A phenylalanine on a helix, flanked by small residues and with arginines nearby, marks the site where a 118-residue nanobody meets CCR4-NOT transcription complex subunit 9 from Pentapetalae. The structures and outcomes described here are all predictions, with no measured affinity behind them.

The target sequence is: MEMGSELSKTVEFVATFIVQKILLDDVGLDYICTTAERFFAVGRVLGNMVAAIIDQPSSRLLKHIIRCYLRLSDNPRACDALRSCLPDMLRDATFSTCLREDQTTRRWLQQLLHNVGVSRVPTLQAGAGFDHMLVS

The starting nanobody is: QVQLQESGGGLVQAGGSLRLSCAASGTTSSIDVMGWYRQAPGKERELVAGIFSGGTPLYADSVKSRFTISRDNAKNTVYLQMNSLKPEDTAVYYCAALIWRKGVYSYWGQGTQVTVSS

This is the structural model for those sequences.
């Protein structure tokens, strides 16, 4: 086996779309964020998907992933957790080329980084768009 | 490379208390979440509690109000205070260290047995 399970990646892709639908509902967001089991499950799915698209970037998948993280940041406890666990690849320029032509997703990412940014390093502010971010 | 060492398990009567400890060593600055999972015989491993590096704790519904997770960042150690223990809490408890910011990686301790007798 070259890298774990291909079924696991397919399941996580489908799970990301389902998770987005749940999170966009206010009751669904609260449901996900009230217990460790649900929050950790969602965090694992989203983190795996970010890692999976590095090799083959997809603006559609990245849009769904960013929307999910942005929605999570609307919950105060989840936002606090995201200060610790939001993937570094969303804080730096890893996906800046992928998002060059997607203004809506860039706006969502800027808002996400702002929502978690009080606890982030100062160089992660999104003043220059998504070209790169420095971590100090 | 993170190594985890659990301690504090044992035998206790229902209604009693135990405190588990897990010390992390190695490249611990990248750890985003530390937590506890448990696995009873014949059951799947389940998350019990986690605590983020910023101090935010989260709990499984089955242990809310009875268990408290805490973290000493200076010692890279997480604690699980287990009160009002029930026989259904009997399991091997595993410490986990999760690195989510730089990928999705997990490191696991060897486990410590907790047995709650009626």
């Amino acid at each position: 086996m070259e890298m774990g399970s291909e079924l696991s990646k397919t399941v996580e892709f489908v799970a990301t779309f389902i998770v987005q639908k749940i999170l966009l509902d206010d009751v669904g967001l609260d449901y996900i964020c009230t217990t460790a089991e649900r929050f950790f499950a969602v965090g694992r799915v989203l983190g795996n998907m970010v890692a999976a698209i590095i090799d083959q970037p997809s603006s559609r998948l990245l849009k769904h992933i960013i929307r999910c993280y942005l929605r999570l940041s609307d919950n105060p406890r989840a936002c606090d957790a995201l200060r610790s666990c939001l993937p570094d690849m969303l804080r730096d320029a890893t996906f800046s080329t992928c998002l060059r032509e997607d203004q809506t997703t860039r706006r969502w990412l800027q808002q996400l980084l702002h929502n978690v940014g009080v606890s982030r390093v100062p160089t992660l502010q999104a003043g220059a768009g998504f070209d790169h971010m420095l971590v100090s | 490379q993170v190594q985890l060492q659990e301690s504090g398990g044992g035998l206790v009567q229902a209604g009693g208390s135990l405190r588990l400890s897990c010390a992390a060593s190695g490249t611990t600055s990248s750890i985003d979440v530390m937590g506890w999972y448990r696995q009873a015989p014949g059951k799947e491993r389940e998350l019990v509690a986690g605590i983020f590096s910023g101090g935010t704790p989260l709990y499984a519904d089955s242990v809310k109000s009875r268990f408290t997770i805490s973290r000493d960042n200076a010692k890279n150690t997480v604690y699980l205070q287990m009160n009002s223990l029930k026989p259904e809490d009997t399991a091997v408890y595993y410490c986990a260290a999760l690195i989510w910011r730089k990928g999705v990686y997990s490191y696991w301790g060897q486990g410590t047995q907790v047995t709650v007798s009626s």

Numbering runs sequentially along each chain and follows no antibody scheme. The phenylalanine is the target's F40, and the binder surrounds it with V33 of CDR1, L47 of the framework, F52 and L58 of CDR2, and L98 and W100 of CDR3. Farther out, CDR2 hydrogen bonds to the target's A36, R77 and S84, while CDR3 reaches its D88. Each round makes substitutions in the running best, initially this starting design, and is judged against it.

Round 1 combines Y59W in CDR2 with V104N in CDR3, and the variant ranks lower. The binder's Y59 makes a backbone-to-backbone hydrogen bond with the target's A36. The larger tryptophan instead bonds to the backbone of C33 and T34 and lies against T35, A36, F39, R77 and A81. N104 trades valine's packing on the target's G47 and N48 for hydrogen bonds to N48 and the R44 backbone. Meanwhile the binder's L58, D61 and K64 lose contacts with F39, T35 and T34, respectively. The new contacts may not repay those displaced, though neither substitution can be blamed alone.

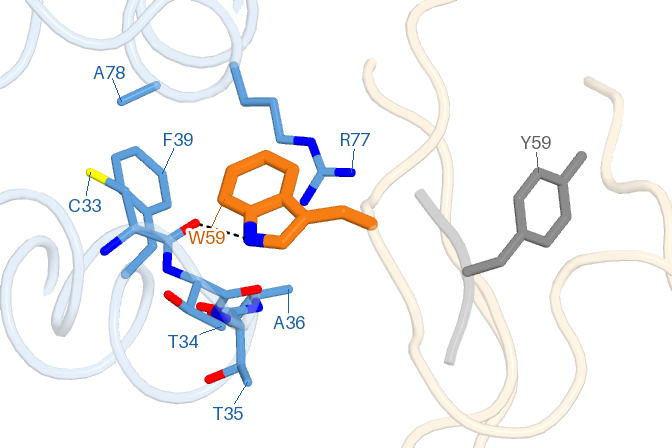
Y59W near the target's C33 to A36, F39 and R77, with the old binder laid onto the new pose; in the close-ups the old side chain is gray, the new one orange and target residues blue. In every panel, a dashed line is a polar contact in that particular model; the text follows the consensus of the predictions, so the two can differ.

In round 2, Y105R in CDR3 is predicted to be deleterious. Neither tyrosine nor arginine holds a steady contact with the target, but the binder's K102 loses its salt bridge to D88. The effect may be indirect, through the shape or charge of the loop.

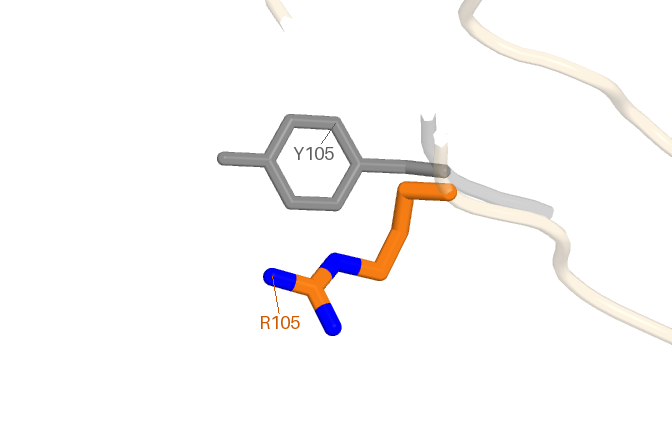
Y105R, with no target residue close enough to be drawn.

Round 3 tries T56I in CDR2, which comes out behind in the prediction. Threonine only grazes the target's R77, D80 and A81, whereas isoleucine presses against D80, and the binder's K64 loses its hydrogen bond to the T34 backbone. A larger, wholly nonpolar side chain is plausibly a poor neighbor for a carboxylate.

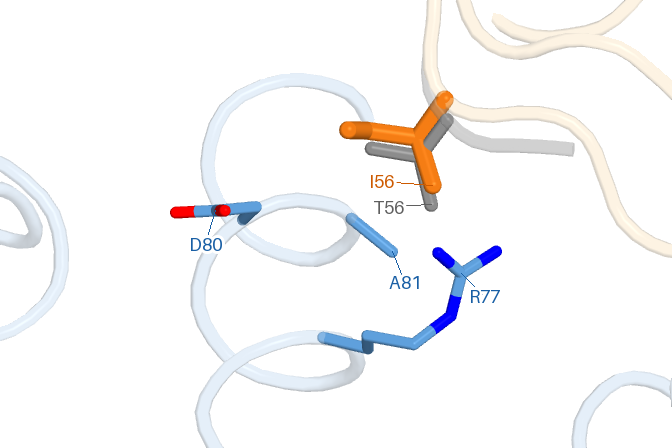
T56I beside the target's R77, D80 and A81.

With F52N in CDR2, round 4 yields a far poorer predicted binder. The phenylalanine bridges two target helices, touching F39 and F40 on one and A81, S84 and C85 on the other. Asparagine is smaller and polar, and the variant cannot be placed on the target with confidence. The likely loss is a broad nonpolar surface that fits between the helices.

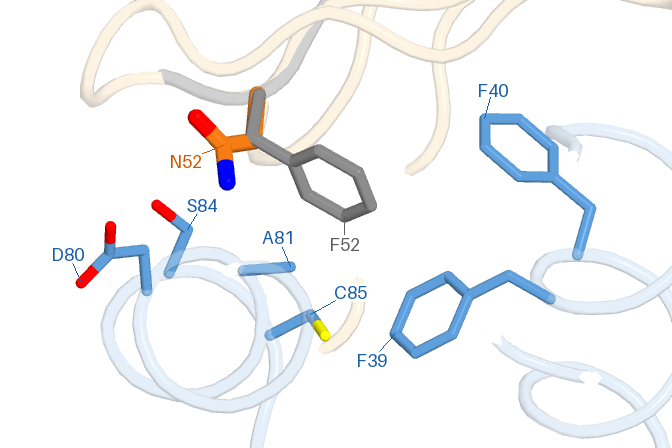
F52N laid onto the earlier design's pose, among the target's F39, F40, A81, S84 and C85.

Round 5 pairs F52W with G54A, both in CDR2, and ranks far lower. No reliable pose remains to show what replaces the packing of F52 or the backbone hydrogen bond from G54 to the target's S84. Tryptophan may be too bulky, or alanine may strain a turn that relies on glycine's flexibility; the pair does not distinguish these possibilities.

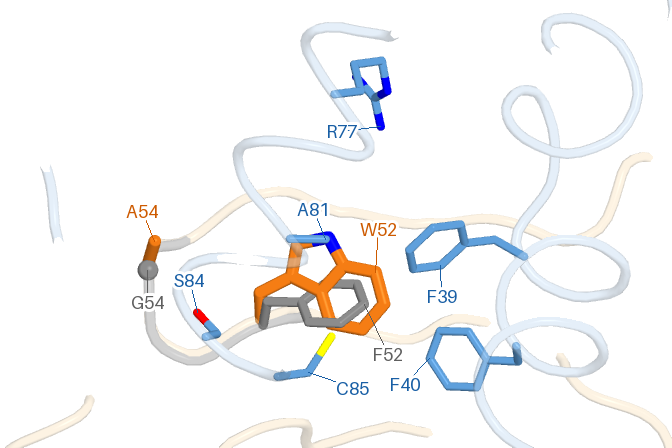
F52W and G54A laid onto the earlier design's pose, near the target's F39, F40, R77, A81, S84 and C85.

The CDR3 substitutions of round 6, L98I and R101L, are together predicted to bind worse. The binder adopts a different pose, in which I98 still touches the target's F40 but also meets F130. R101 originally lies along S84, C85 and D88 and makes a backbone hydrogen bond with D88, whereas L101 bonds through its backbone to R77. Since the whole arrangement changes, these contacts say little about either substitution separately.

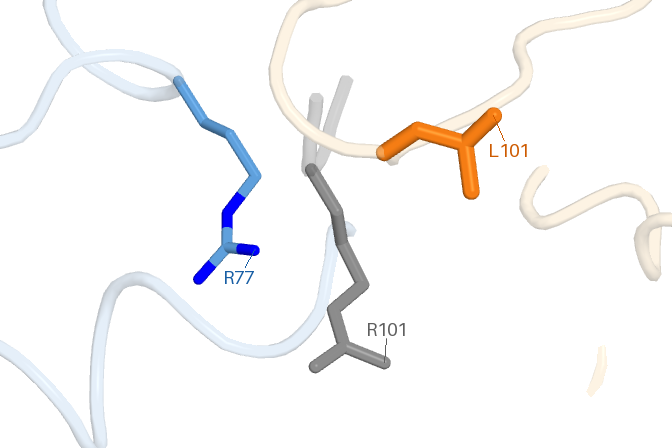
R101L near the target's R77, with the old binder laid onto the new pose.

Round 7 brings F52I and Y59L to CDR2, and the design falls far behind in the prediction. Both aromatic rings give way to branched aliphatic groups, and the model finds no dependable pose. Isoleucine may be unable to cover the patch around the target's F39 and F40 as a flat ring does, but the change at 59, whose backbone had paired with A36, could also contribute.

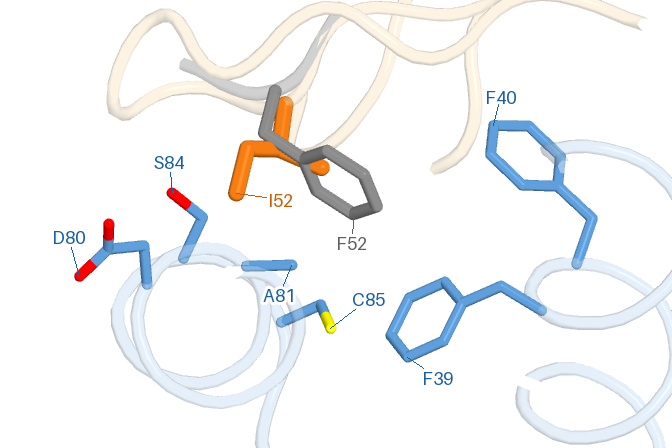
F52I laid onto the earlier design's pose, among the target's F39, F40, A81, S84 and C85.

In round 8, P57D in CDR2 and S106D in CDR3 give a better predicted binder. D57 keeps proline's backbone hydrogen bond to the target's R77 and adds a salt bridge to the same residue. D106 forms a salt bridge with the target's R44, where serine had no lasting contact. The binder's framework Y37 also gains a hydrogen bond to R44, and its R101 reaches R91, while D61 leaves T35. Matching acids to the target's arginines is a reasonable explanation, although the share of each is unknown. Both substitutions enter the running best.

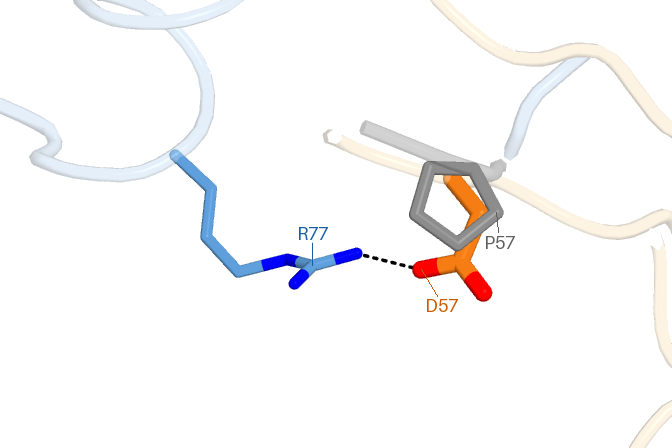
P57D beside the target's R77.

Round 9 tests R101L alone, and it is predicted to bind far worse. In the running best, this arginine stretches across the target's S84, C85, D88 and R91, holding D88 by both a backbone hydrogen bond and a salt bridge. Leucine merely touches D88, and the pose shifts. Arginine's length and charge appear to be worth more than any repulsion from the nearby R91.

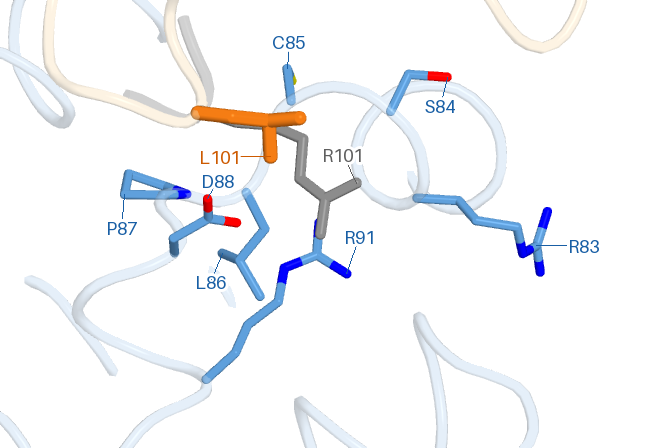
R101L against the target's stretch from R83 to D88, and R91.

The charge reversal K102E in CDR3, in round 10, is predicted to be neutral. A salt bridge with the target's D88 becomes a close approach of like charges, and the binder's R101 loses its packing on R91. That this costs so little suggests the lysine's bridge is peripheral, perhaps weakened by exposure to water. The running best keeps K102.

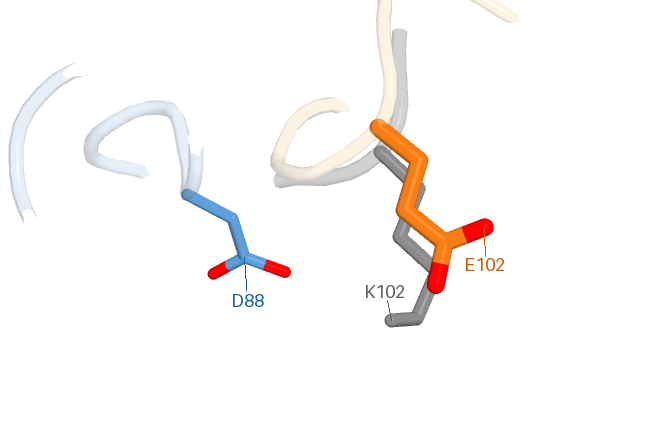
K102E beside the target's D88.

L98M in CDR3, the substitution of round 11, ranks higher. Methionine rests on the target's F40 just as leucine does, and the only other change is that the binder's R101 loses its packing on R91. The contacts do not explain the gain, though an unbranched, flexible chain may settle more comfortably against the ring. M98 is carried forward.

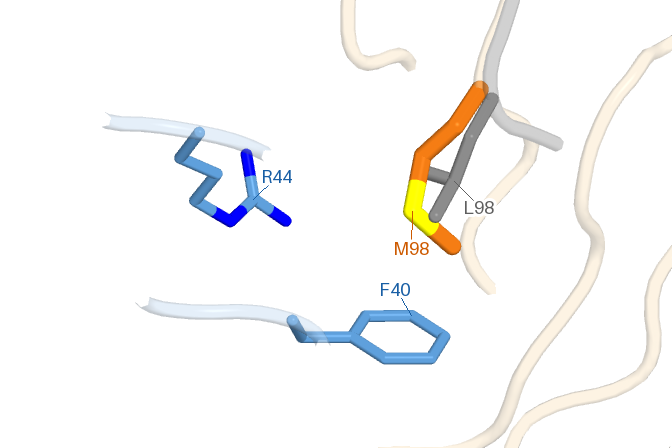
L98M near the target's F40 and R44.

Round 12 trims CDR2 with L58A and leaves the ranking about the same. Leucine at this stage touches the target's A36 and F39, while alanine reaches only A36. The extra nonpolar contact seems to add little, and the running best is unchanged.

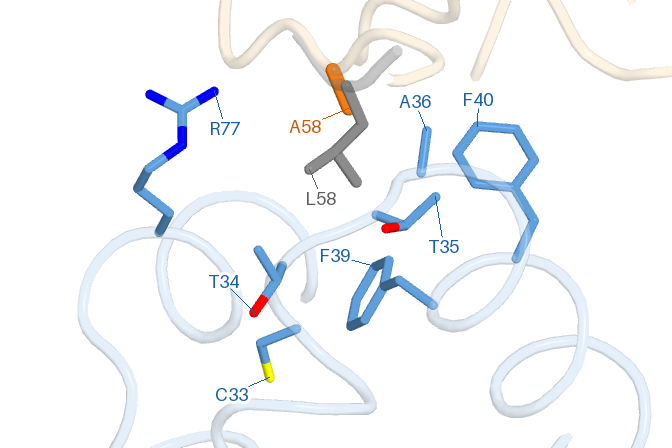
L58A near the target's C33 to A36, F39 and F40.

In round 13, W100S in CDR3 is predicted to be strongly deleterious. Tryptophan covers the target's F40, G43, R44 and C85, and with serine the pose becomes uncertain. Because G43 has no side chain, it leaves room for a large ring to lie close to the helix, a space that serine presumably cannot fill.

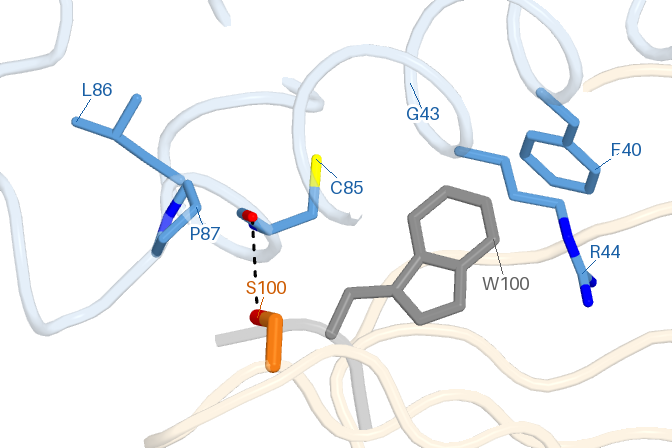
W100S near the target's F40, G43, R44 and C85.

Round 14 makes T56D in CDR2, which ranks far lower. Threonine now sits against the target's R77 and A81, and the aspartate variant has no trustworthy pose. Although R77 might seem to invite another acid, the target's D80 is also close and could repel it. Taken with T56I, this suggests a spot suited to a small, uncharged polar residue.

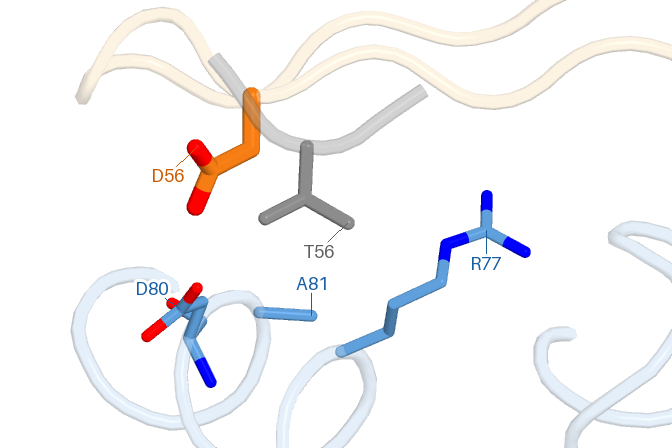
T56D beside the target's R77, D80 and A81.

F52N is tried again in round 15, now alongside D57, M98 and D106, and comes out far behind in the prediction. As before, removing the ring that touches the target's F39, F40, A81, S84 and C85 leaves no convincing pose. The added salt bridges apparently cannot stand in for this central packing.

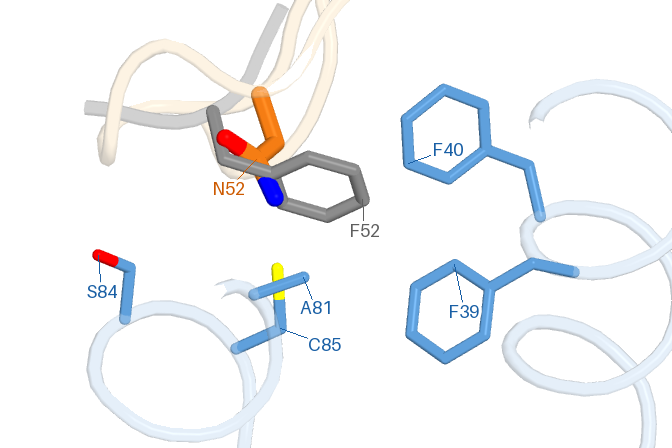
F52N among the target's F39, F40, A81, S84 and C85.

Round 16 introduces I99F in CDR3, and the design is predicted to bind better. Neither side chain makes a persistent target contact, and the binder's K102 gives up its salt bridge with D88. The contacts offer no explanation for the gain, though the ring might help shape the loop between M98 and W100. F99 joins the running best.

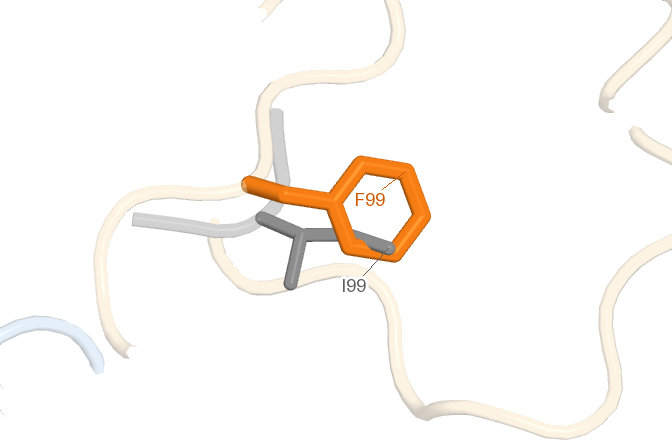
I99F, with no target residue close enough to be drawn.

The best design overall therefore carries P57D, L98M, I99F and S106D. It ranks far higher than the start, and its interface is predicted with confidence.

Its sequence is: QVQLQESGGGLVQAGGSLRLSCAASGTTSSIDVMGWYRQAPGKERELVAGIFSGGTDLYADSVKSRFTISRDNAKNTVYLQMNSLKPEDTAVYYCAAMFWRKGVYDYWGQGTQVTVSS

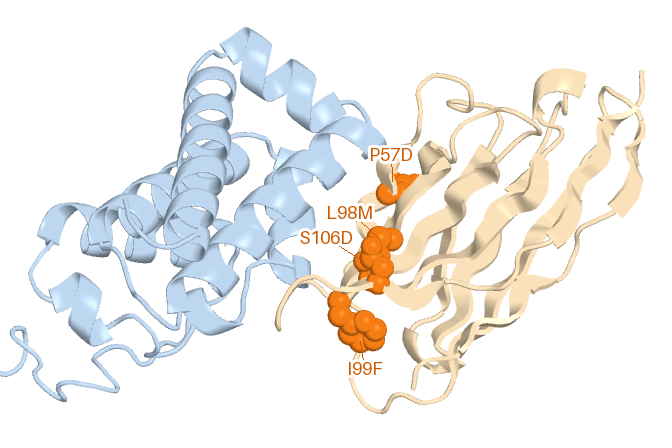
The whole final complex, with the target pale blue, the binder pale orange and the side chains that differ from the start as orange spheres.

Against this target, the predictions favor a nonpolar center built around its F40. The binder's F52 spans the two helices, W100 lies over G43, and methionine is preferred to leucine at 98. Around that center they favor complementary charge: a long, basic R101 at the target's D88, and aspartates at 57 and 106, tested only together, facing R77 and R44. CDR2 retains its hydrogen bonds to the target's A36, R77 and S84, and phenylalanine is preferred at 99 despite making no steady contact.

The predictions disfavor smaller polar replacements for the binder's rings at 52 and 100, leucine at 101, arginine at 105, and either a greasier or an acidic replacement for T56 beside the target's D80. Positions 58 and 102 appear more forgiving, each tolerating the one substitution tried there even though it removes a contact.